User: An aspartate in a loop just past a helix stands out on this target, a bacterial DUF5655 domain-containing protein. How does a nanobody meet it?

Target: MADTDKAIATQIGNIEKKTGKSMAQLGAAIAKSGKAKHGEIRTWLIETYGLGHGDANLVAHHSLKSDGASAAKASGASTDDVLAEIYAGKKAALRPIHDKLMAAIAKMGDFEIAPKKGYVSLRRKKQFAMLGPKTNDRFELGLNLKDDISDTRVKIVPPGGMCQYIVPLTTADEVDAKIVGYVKRAFDAAG

Starting nanobody: QVQLQESGGGLVQSGGSLRLSCAASRNISDFAWMGWYRQAPGNQRELVASINSDGITKYVDSVKGRFTISRDIAENTVYLQMNSLNPEDTAVYYCKGQIAPHYGVSSYWGKGTQVTVSS

Predicted starting complex, target first:
């Protein structure tokens, strides 16, 4: 804890030396840039100030969040950094599916996002969903739900896997009320 | 920067009522979800009530019928009306807000307000 706080303070100092600007001044510059998403801000900071990925990530994160009583994230990559890596290249076409699912799920209640290699795990007391690309053209939604689902879009996963069902998706329009309803059942069962 | 400020806590006798307020520095319609947590000494912080951007509410079983969450978008405030209070409701109550993922996943906490219910 104390070592992590010292590392963040050192990183901020180095950023301020490199850019010649305080964190507040960088925040103002970001606001003036018109960039609003974490990944857009990070990329703009790298291009504009020559910051490394980690430094740009810290500045972007700081500019978007309240830094009041909350502990600063010291561990590195933000959720946006993980999403940028997962949806890099041709897989970027699948990002709208992720975003539509997450917007709907965020309305369901409080949960945690655990970034993994190639996907994100959505958790309450336990995992309720897995989101990520399977191929360049196919997204997979994994569901942790014990109840039976009878739907041609939903595939049963053999016992012993990390989820019970997989829903393959190729476009955001496929994220409809039925699919969101299955996620809500899993969400409710995990809390 | 988002700030959440709770108010309305205090000391009340069993059977009494309190109304908690959570004022936000940002338009509360921007939150996908807002809610109240509480934490008694020695216990984990627990969700008490929540309201989402569609106005859908949820309550923990122990407060159903006694507590009501609501919001006033014009006042940028979320409320928790607490009726029929008992000593087991004694805790620090915290406001929490969650912003939708396409701007990044961010959660914000207030500093908390003490509610003490005497027998």
């Amino acid at each position: 804890m104390a070592d992590t706080d010292k590392a963040i303070a050192t990183q901020i100092g180095n950023i301020e030396k490199k850019t010649g600007k305080s964190m507040a001044q960088l925040g103002a510059a970001i606001a003036k840039s018109g960039k609003a998403k974490h990944g857009e801000i990070r990329t703009w900071l790298i291009e504009t100030y020559g910051l490394g990925h980690g430094d740009a990530n810290l500045v972007a994160h700081h500019s978007l969040k309240s830094d009041g009583a909350s502990a600063a994230k010291a561990s590195g990559a933000s959720t946006d950094d993980v999403l940028a890596e997962i949806y890099a290249g041709k897989k970027a076409a699948l990002r709208p599916i992720h975003d539509k699912l997450m917007a709907a799920i965020a309305k369901m209640g409080d949960f945690e996002i655990a970034p993994k290699k190639g996907y994100v795990s959505l958790r309450r007391k336990k995992q309720f969903a897995m989101l990520g690309p399977k191929t360049n053209d196919r997204f997979e939604l994994g569901l942790n739900l014990k109840d039976d689902i009878s739907d041609t879009r939903v595939k049963i996963v053999p016992p012993g896997g990390m989820c019970q069902y997989i829903v393959p998706l190729t476009t955001a329009d496929e994220v409809d009320a039925k699919i969101v309803g299955y996620v809500k059942r899993a969400f409710d069962a995990a809390g | 920067q988002v700030q959440l400020q709770e108010s309305g806590g205090g000391l009340v006798q069993s059977g009494g009522s309190l109304r908690l307020s959570c004022a936000a520095s940002r338009n509360i319609s921007d939150f996908a979800w807002m809610g109240w947590y509480r934490q008694a000494p020695g216990n984990q912080r627990e969700l008490v009530a929540s309201i989402n951007s569609d106005g859908i509410t949820k309550y923990v079983d122990s407060v159903k019928g006694r507590f009501t969450i609501s919001r006033d978008i014009a006042e940028n405030t979320v409320y928790l009306q607490m009726n029929s209070l008992n000593p087991e409701d004694t805790a620090v109550y915290y406001c929490k807000g969650q912003i939708a993922p396409h701007y990044g996943v961010s959660s914000y906490w207030g500093k908390g307000t003490q509610v003490t219910v005497s027998s």

Reply: That is target D110, held by a salt bridge from binder K96 and a hydrogen bond from binder Y37. Nearby, binder N52 and D54 engage target K107. Numbering is sequential along each chain, not by an antibody scheme. Every structure and outcome here is computed, with no measured affinity behind it. Each variant is compared with the parent, the best design so far.

User: Would H102D, in CDR3, change how the nanobody binds?

Reply: Yes, it is predicted to bind more weakly, so the parent stays. Binder H102 only grazes target D99, and the variant cannot be placed reliably. An aspartate there may repel D99.

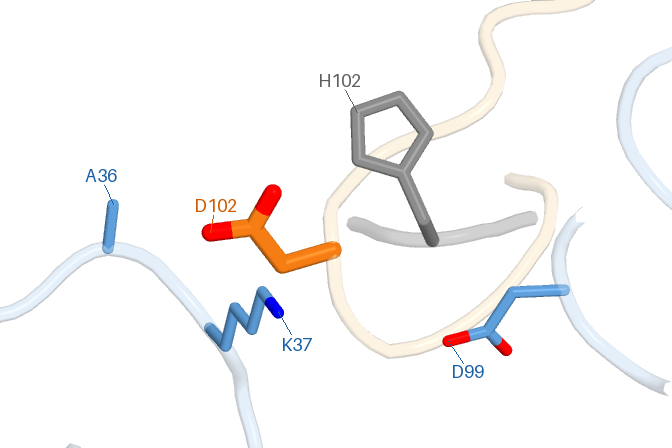
H102D is overlaid near target A36, K37 and D99, with the old side chain gray, the new one orange and target residues blue. These views use one predicted model apiece and draw its polar contacts as dashes; the text follows the consensus of the predictions, so the two can differ.

User: Do W33R, S53E and G104H together damage the interface?

Reply: Yes, predicted binding suffers. Binder W33, in CDR1, rests against target G109 and D110, while binder S53 and G104 skim target K107 and D80. The new charges look complementary, but no dependable pose emerges, and the blame cannot be divided.

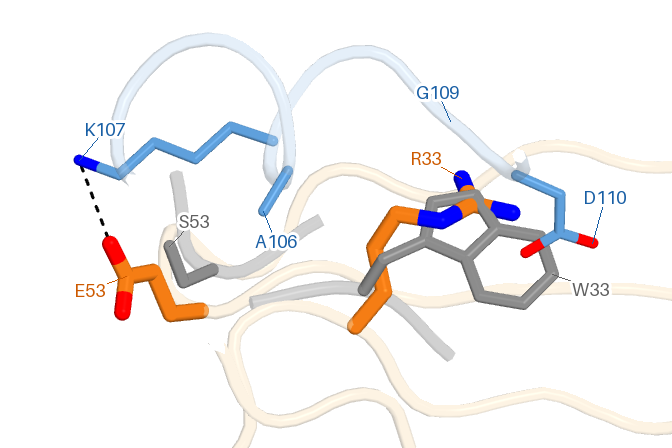
W33R and S53E are shown with target A106, K107, G109 and D110.

User: Does V105F hold the target more firmly?

Reply: No, less firmly in the prediction. Binder V105, in CDR3, sits against hydrophobic target M102 and I113. The variant's position is uncertain; perhaps a rigid aromatic ring fits that patch poorly.

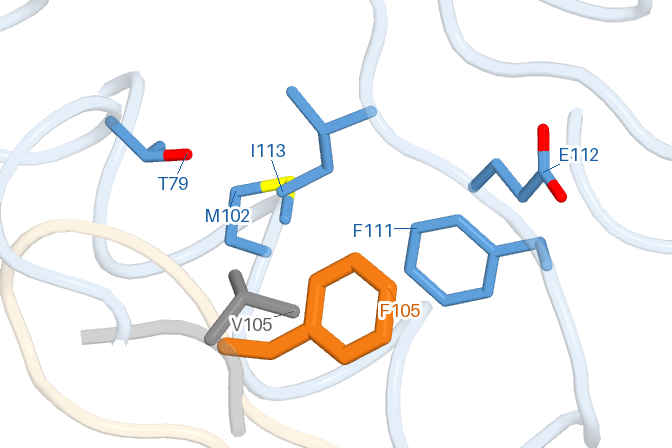
V105F appears among target T79, M102, F111, E112 and I113.

User: Is the variant with N52V, D54N and K96S tighter or looser?

Reply: Looser, as modelled, with no trustworthy pose. Valine cannot make binder N52's hydrogen bond to the backbone of target K107, and the other mutations remove the charges that pair with target K107 and D110. Any of these losses could matter.

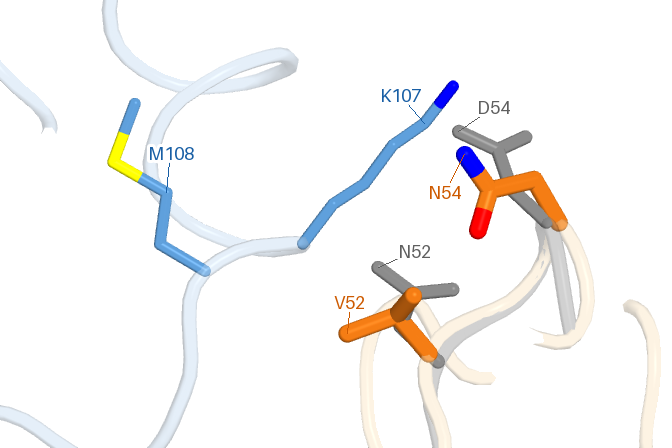
N52V and D54N are overlaid beside target K107 and M108.

User: Are W33I, D54E and Q98R together better, worse or the same?

Reply: Predicted binding is worse, and the pose is unresolved. Binder Q98, in CDR3, hydrogen-bonds to the backbone of target A106 and G109 and touches F111. Arginine may be too long for that, though the trimmed residue 33 or lengthened acid at 54 could also be responsible.

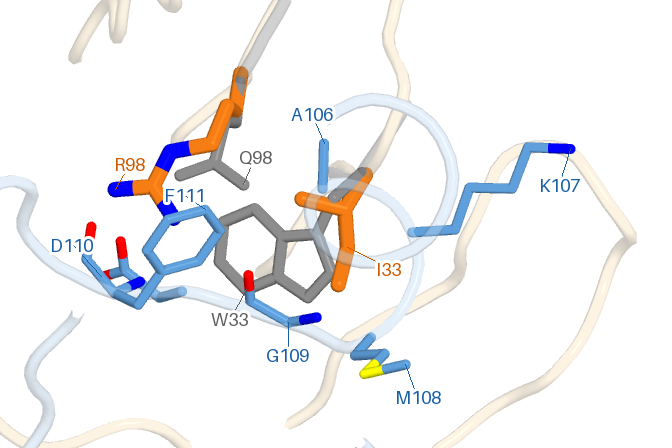
Q98R and W33I are overlaid on the target stretch from A106 to F111.

User: Would P101L with G104Y make any difference?

Reply: Yes, computed binding weakens. Binder P101 has no lasting contact and G104 only brushes target D80, so contacts explain little. The variant has no reliable pose; replacing proline and glycine may alter CDR3's shape.

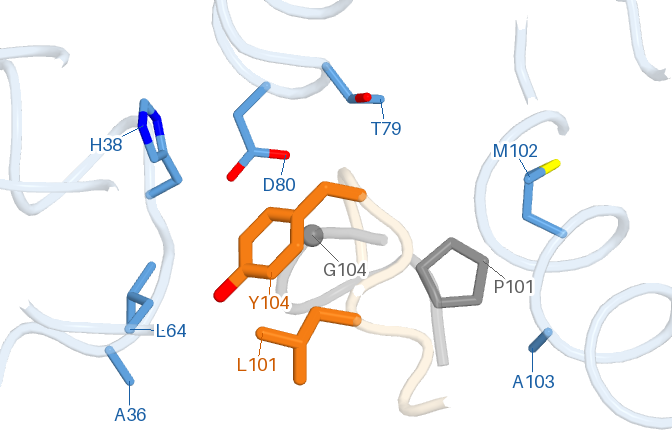
G104Y and P101L are overlaid near target H38, L64, D80 and M102.

User: Do S53N, Q98E and H102L harm binding?

Reply: Yes, it likely suffers, and the model cannot settle on a placement. Binder S53 and H102 make only glancing contacts. Glutamate at 98 cannot donate hydrogen bonds to the target backbone as glutamine can, a plausible but unisolated cause.

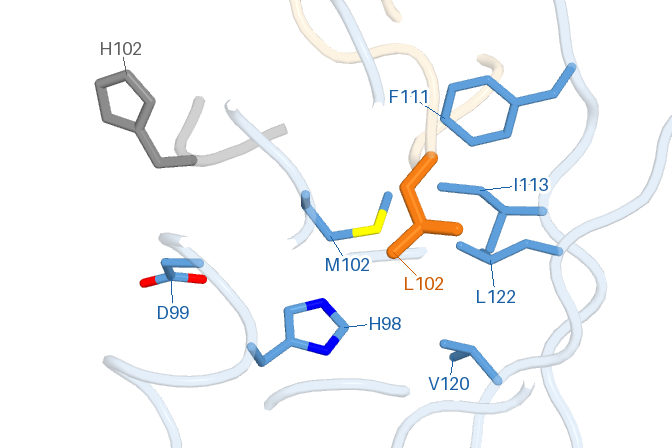
H102L is overlaid near target H98, D99, M102 and F111.

User: Does Y103F give a firmer hold?

Reply: No, it is predicted to be about as firm, though its pose is uncertain. Binder Y103 has no consistent target contact, so its hydroxyl seems to contribute little. The starting design remains the parent.

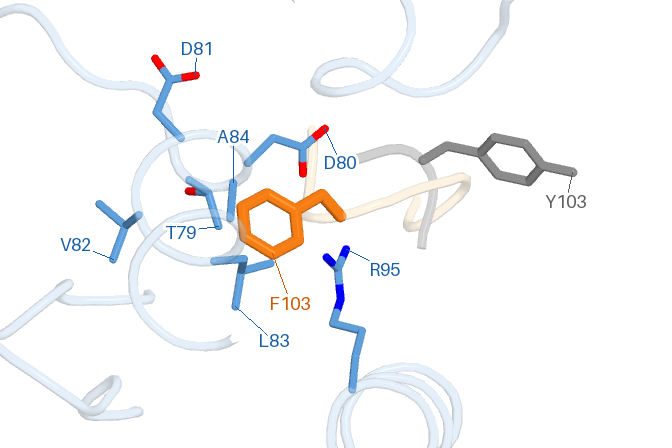
Y103F is overlaid near target D80, L83 and R95.

User: Is Y103G with V105I tighter or looser?

Reply: Much tighter in the prediction, and this becomes the parent. The nanobody shifts, and the backbones of binder G103 and H102 now hydrogen-bond to target H98 and R95, respectively. Binder I105 keeps valine's contacts with target M102 and I113 and adds A106 and F111. Losing the ring may let the loop approach while isoleucine fills the patch more fully, but the mutations share the credit.

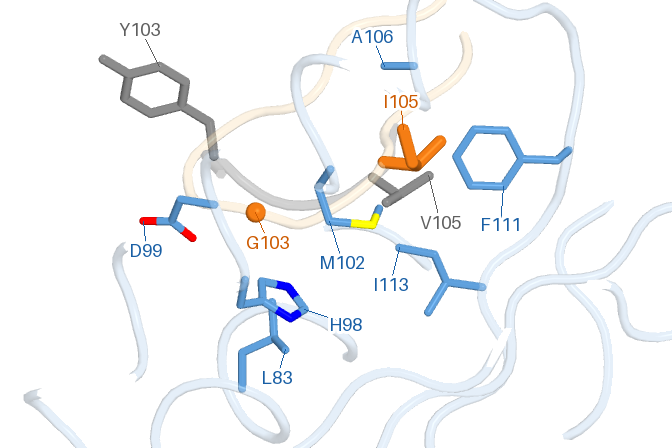
Y103G and V105I are overlaid with target H98, M102, A106, F111 and I113.

User: Are G103N, S107A and Y108R better, worse or the same?

Reply: Far worse by prediction, with no convincing pose. Binder S107 just grazes target A72, and Y108 has no steady partner. A side chain at binder 103 may disrupt the backbone bond to target H98, although the other mutations could contribute.

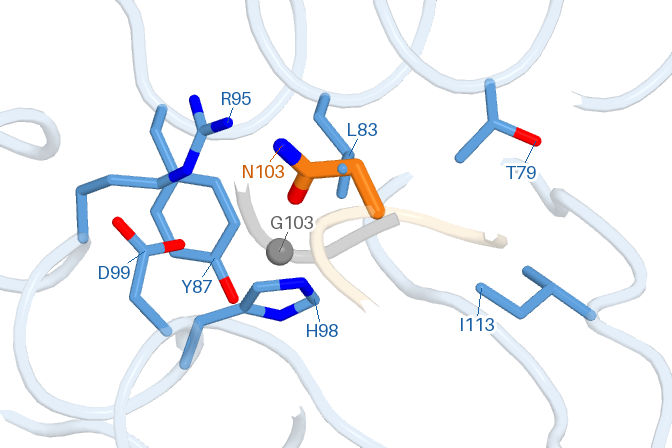
G103N is overlaid near target L83, R95, H98 and D99.

User: Would S53T, G103Y and I105V change binding?

Reply: Yes, it is expected to be much weaker, and the pose is unclear. This restores the starting CDR3, giving up the residues that reach target H98 and cover more of the hydrophobic patch. That probably matters more than binder 53's faint contact with target K107.

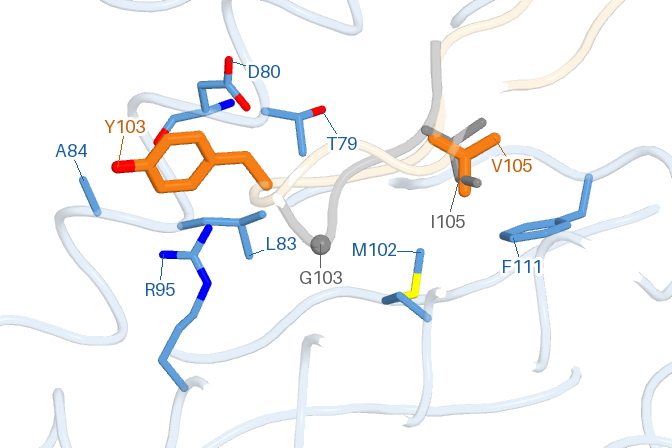
I105V and G103Y are overlaid near target L83, R95, M102 and F111.

User: Does I105P damage the interface?

Reply: Yes, severely in the prediction, leaving no credible pose. Proline probably cannot match binder I105's reach across target M102, A106, F111 and I113. It also constrains the loop and removes a backbone NH.

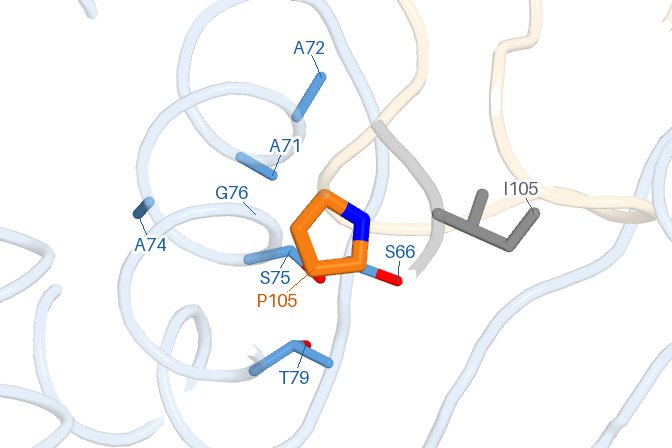
I105P is overlaid near target A71, A74, G76 and T79.

User: Do Q98F and S107L secure the target more firmly?

Reply: No, far less firmly, as computed, and the placement is doubtful. Phenylalanine cannot reproduce binder Q98's hydrogen bonds to target A106 and G109. That seems a larger loss than binder S107's light touch on target A72, though neither mutation is tested alone.

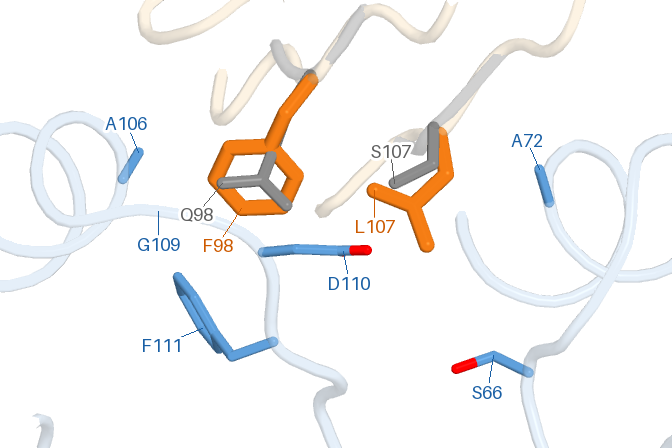
Q98F and S107L are overlaid near target A72, A106, G109 and F111.

User: Is K58R with G103Y tighter or looser?

Reply: Predicted to be much looser, without a reliable pose. Binder K58, in CDR2, hydrogen-bonds to the backbone of target M108 and lies near the like charge of K184, which arginine would not relieve. The tyrosine may also push binder 103 away from target H98.

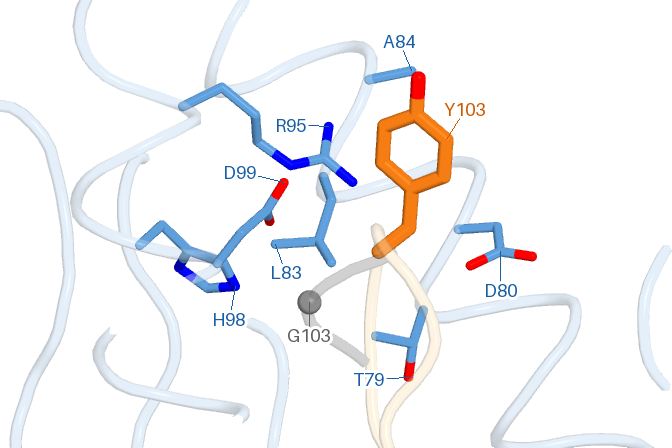
G103Y is overlaid near target D80, L83, R95 and H98.

User: Is W33L better, worse or the same?

Reply: Better in predicted binding, and it is carried forward. Binder L33 keeps tryptophan's contact with target G109 but leaves D110. Binder Y37 now nestles against D110, while binder K96 loses its close packing there but keeps the salt bridge. The smaller side chain may give this cluster room to settle.

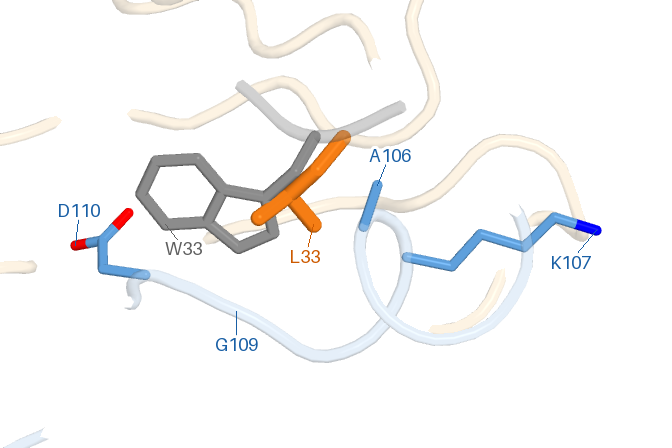
W33L is shown with target A106, K107, G109 and D110.

User: Would Q98R with G103Y bind any differently?

Reply: Yes, far more weakly in the model, which finds no dependable pose. Both mutations replace binder residues that hydrogen-bond to the target, Q98 to A106 and G109, and G103 to H98. Either could explain the drop.

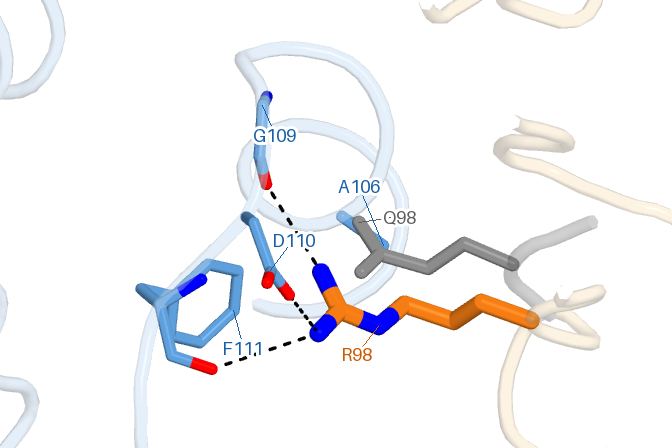
Q98R is shown with target A106, G109, D110 and F111.

User: Do A100S and G103Y hurt the interface?

Reply: Yes, predicted binding suffers greatly. Binder S100 skims target M102, A103 and A106 just as alanine does. The pose shifts, and binder Y103 leans on target D80, L83 and R95 in place of the bond to H98. Tyrosine is thus the likelier cause, and its new contacts apparently do not compensate.

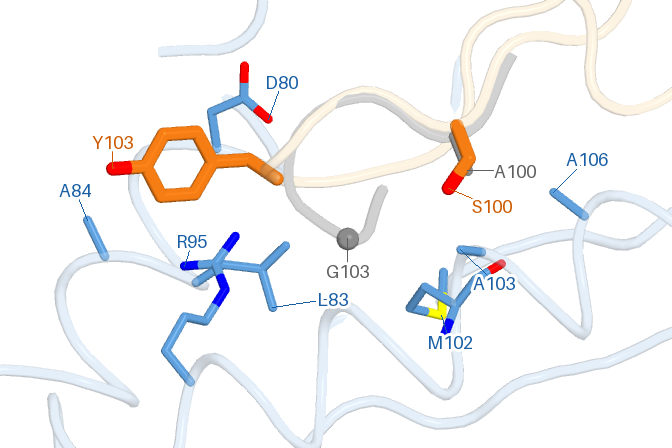
G103Y and A100S are overlaid with target D80, L83, R95, M102 and A106.

User: Do G104I, S106Y and S107L give a firmer hold?

Reply: Yes, a firmer one is predicted, and this variant becomes the parent. Binder G104 only brushes target T79, L83, M102 and I113, and neither serine has a steady contact. In a shifted pose, binder I104 lies against target G76 and D80, Y106 against A77, and L107 against A74. The target's small alanines and glycine plausibly leave room for larger side chains, though no mutation can be credited individually.

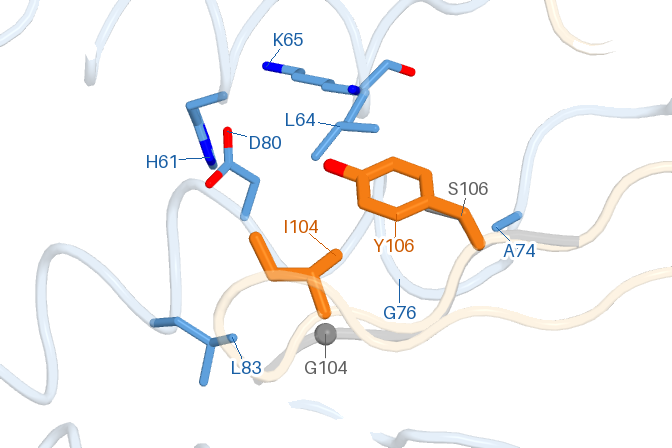
G104I and S106Y are overlaid with target L64, A74, G76, D80 and L83.

User: Which design is best overall?

Reply: That last variant, predicted to bind far better than the start and with a confidently modelled interface. It carries W33L, Y103G, G104I, V105I, S106Y and S107L.

Final nanobody: QVQLQESGGGLVQSGGSLRLSCAASRNISDFALMGWYRQAPGNQRELVASINSDGITKYVDSVKGRFTISRDIAENTVYLQMNSLNPEDTAVYYCKGQIAPHGIIYLYWGKGTQVTVSS

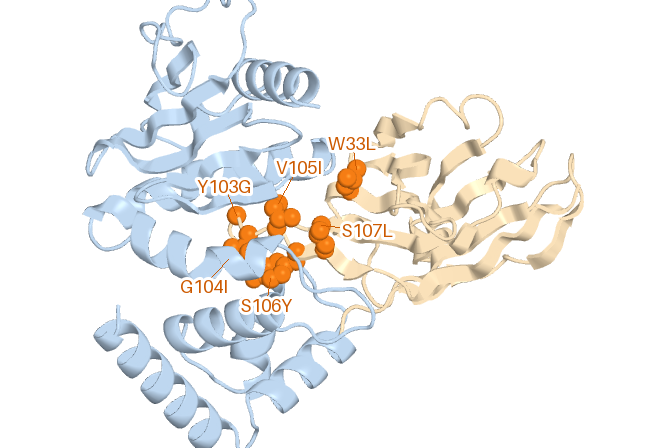
The whole final complex shows the target in pale blue, the binder in pale orange and the side chains that differ from the start as orange spheres.

User: What does this target want from a binder?

Reply: Around target K107 to D110, the predictions favor keeping the polar network: binder K96 and Y37 on D110, N52 and D54 on K107, K58 on the M108 backbone, and Q98 on the backbone of A106 and G109. These are only ever changed in combination, if at all, so their individual worth is uncertain. Beside target G109, leucine at binder 33 is preferred to tryptophan.

In CDR3, the predictions favor glycine at 103, whose backbone bonds to target H98 and D99 in the final model, and isoleucine at 105, covering target M102, A106, F111 and I113. Larger, mostly hydrophobic side chains at binder 104, 106 and 107 are favored as a group against the small residues from target A74 to A77.

They disfavor phenylalanine or proline at binder 105 and aspartate at 102. With less certainty, since other mutations come along, they also argue against replacing binder Q98 or putting a side chain back at 103.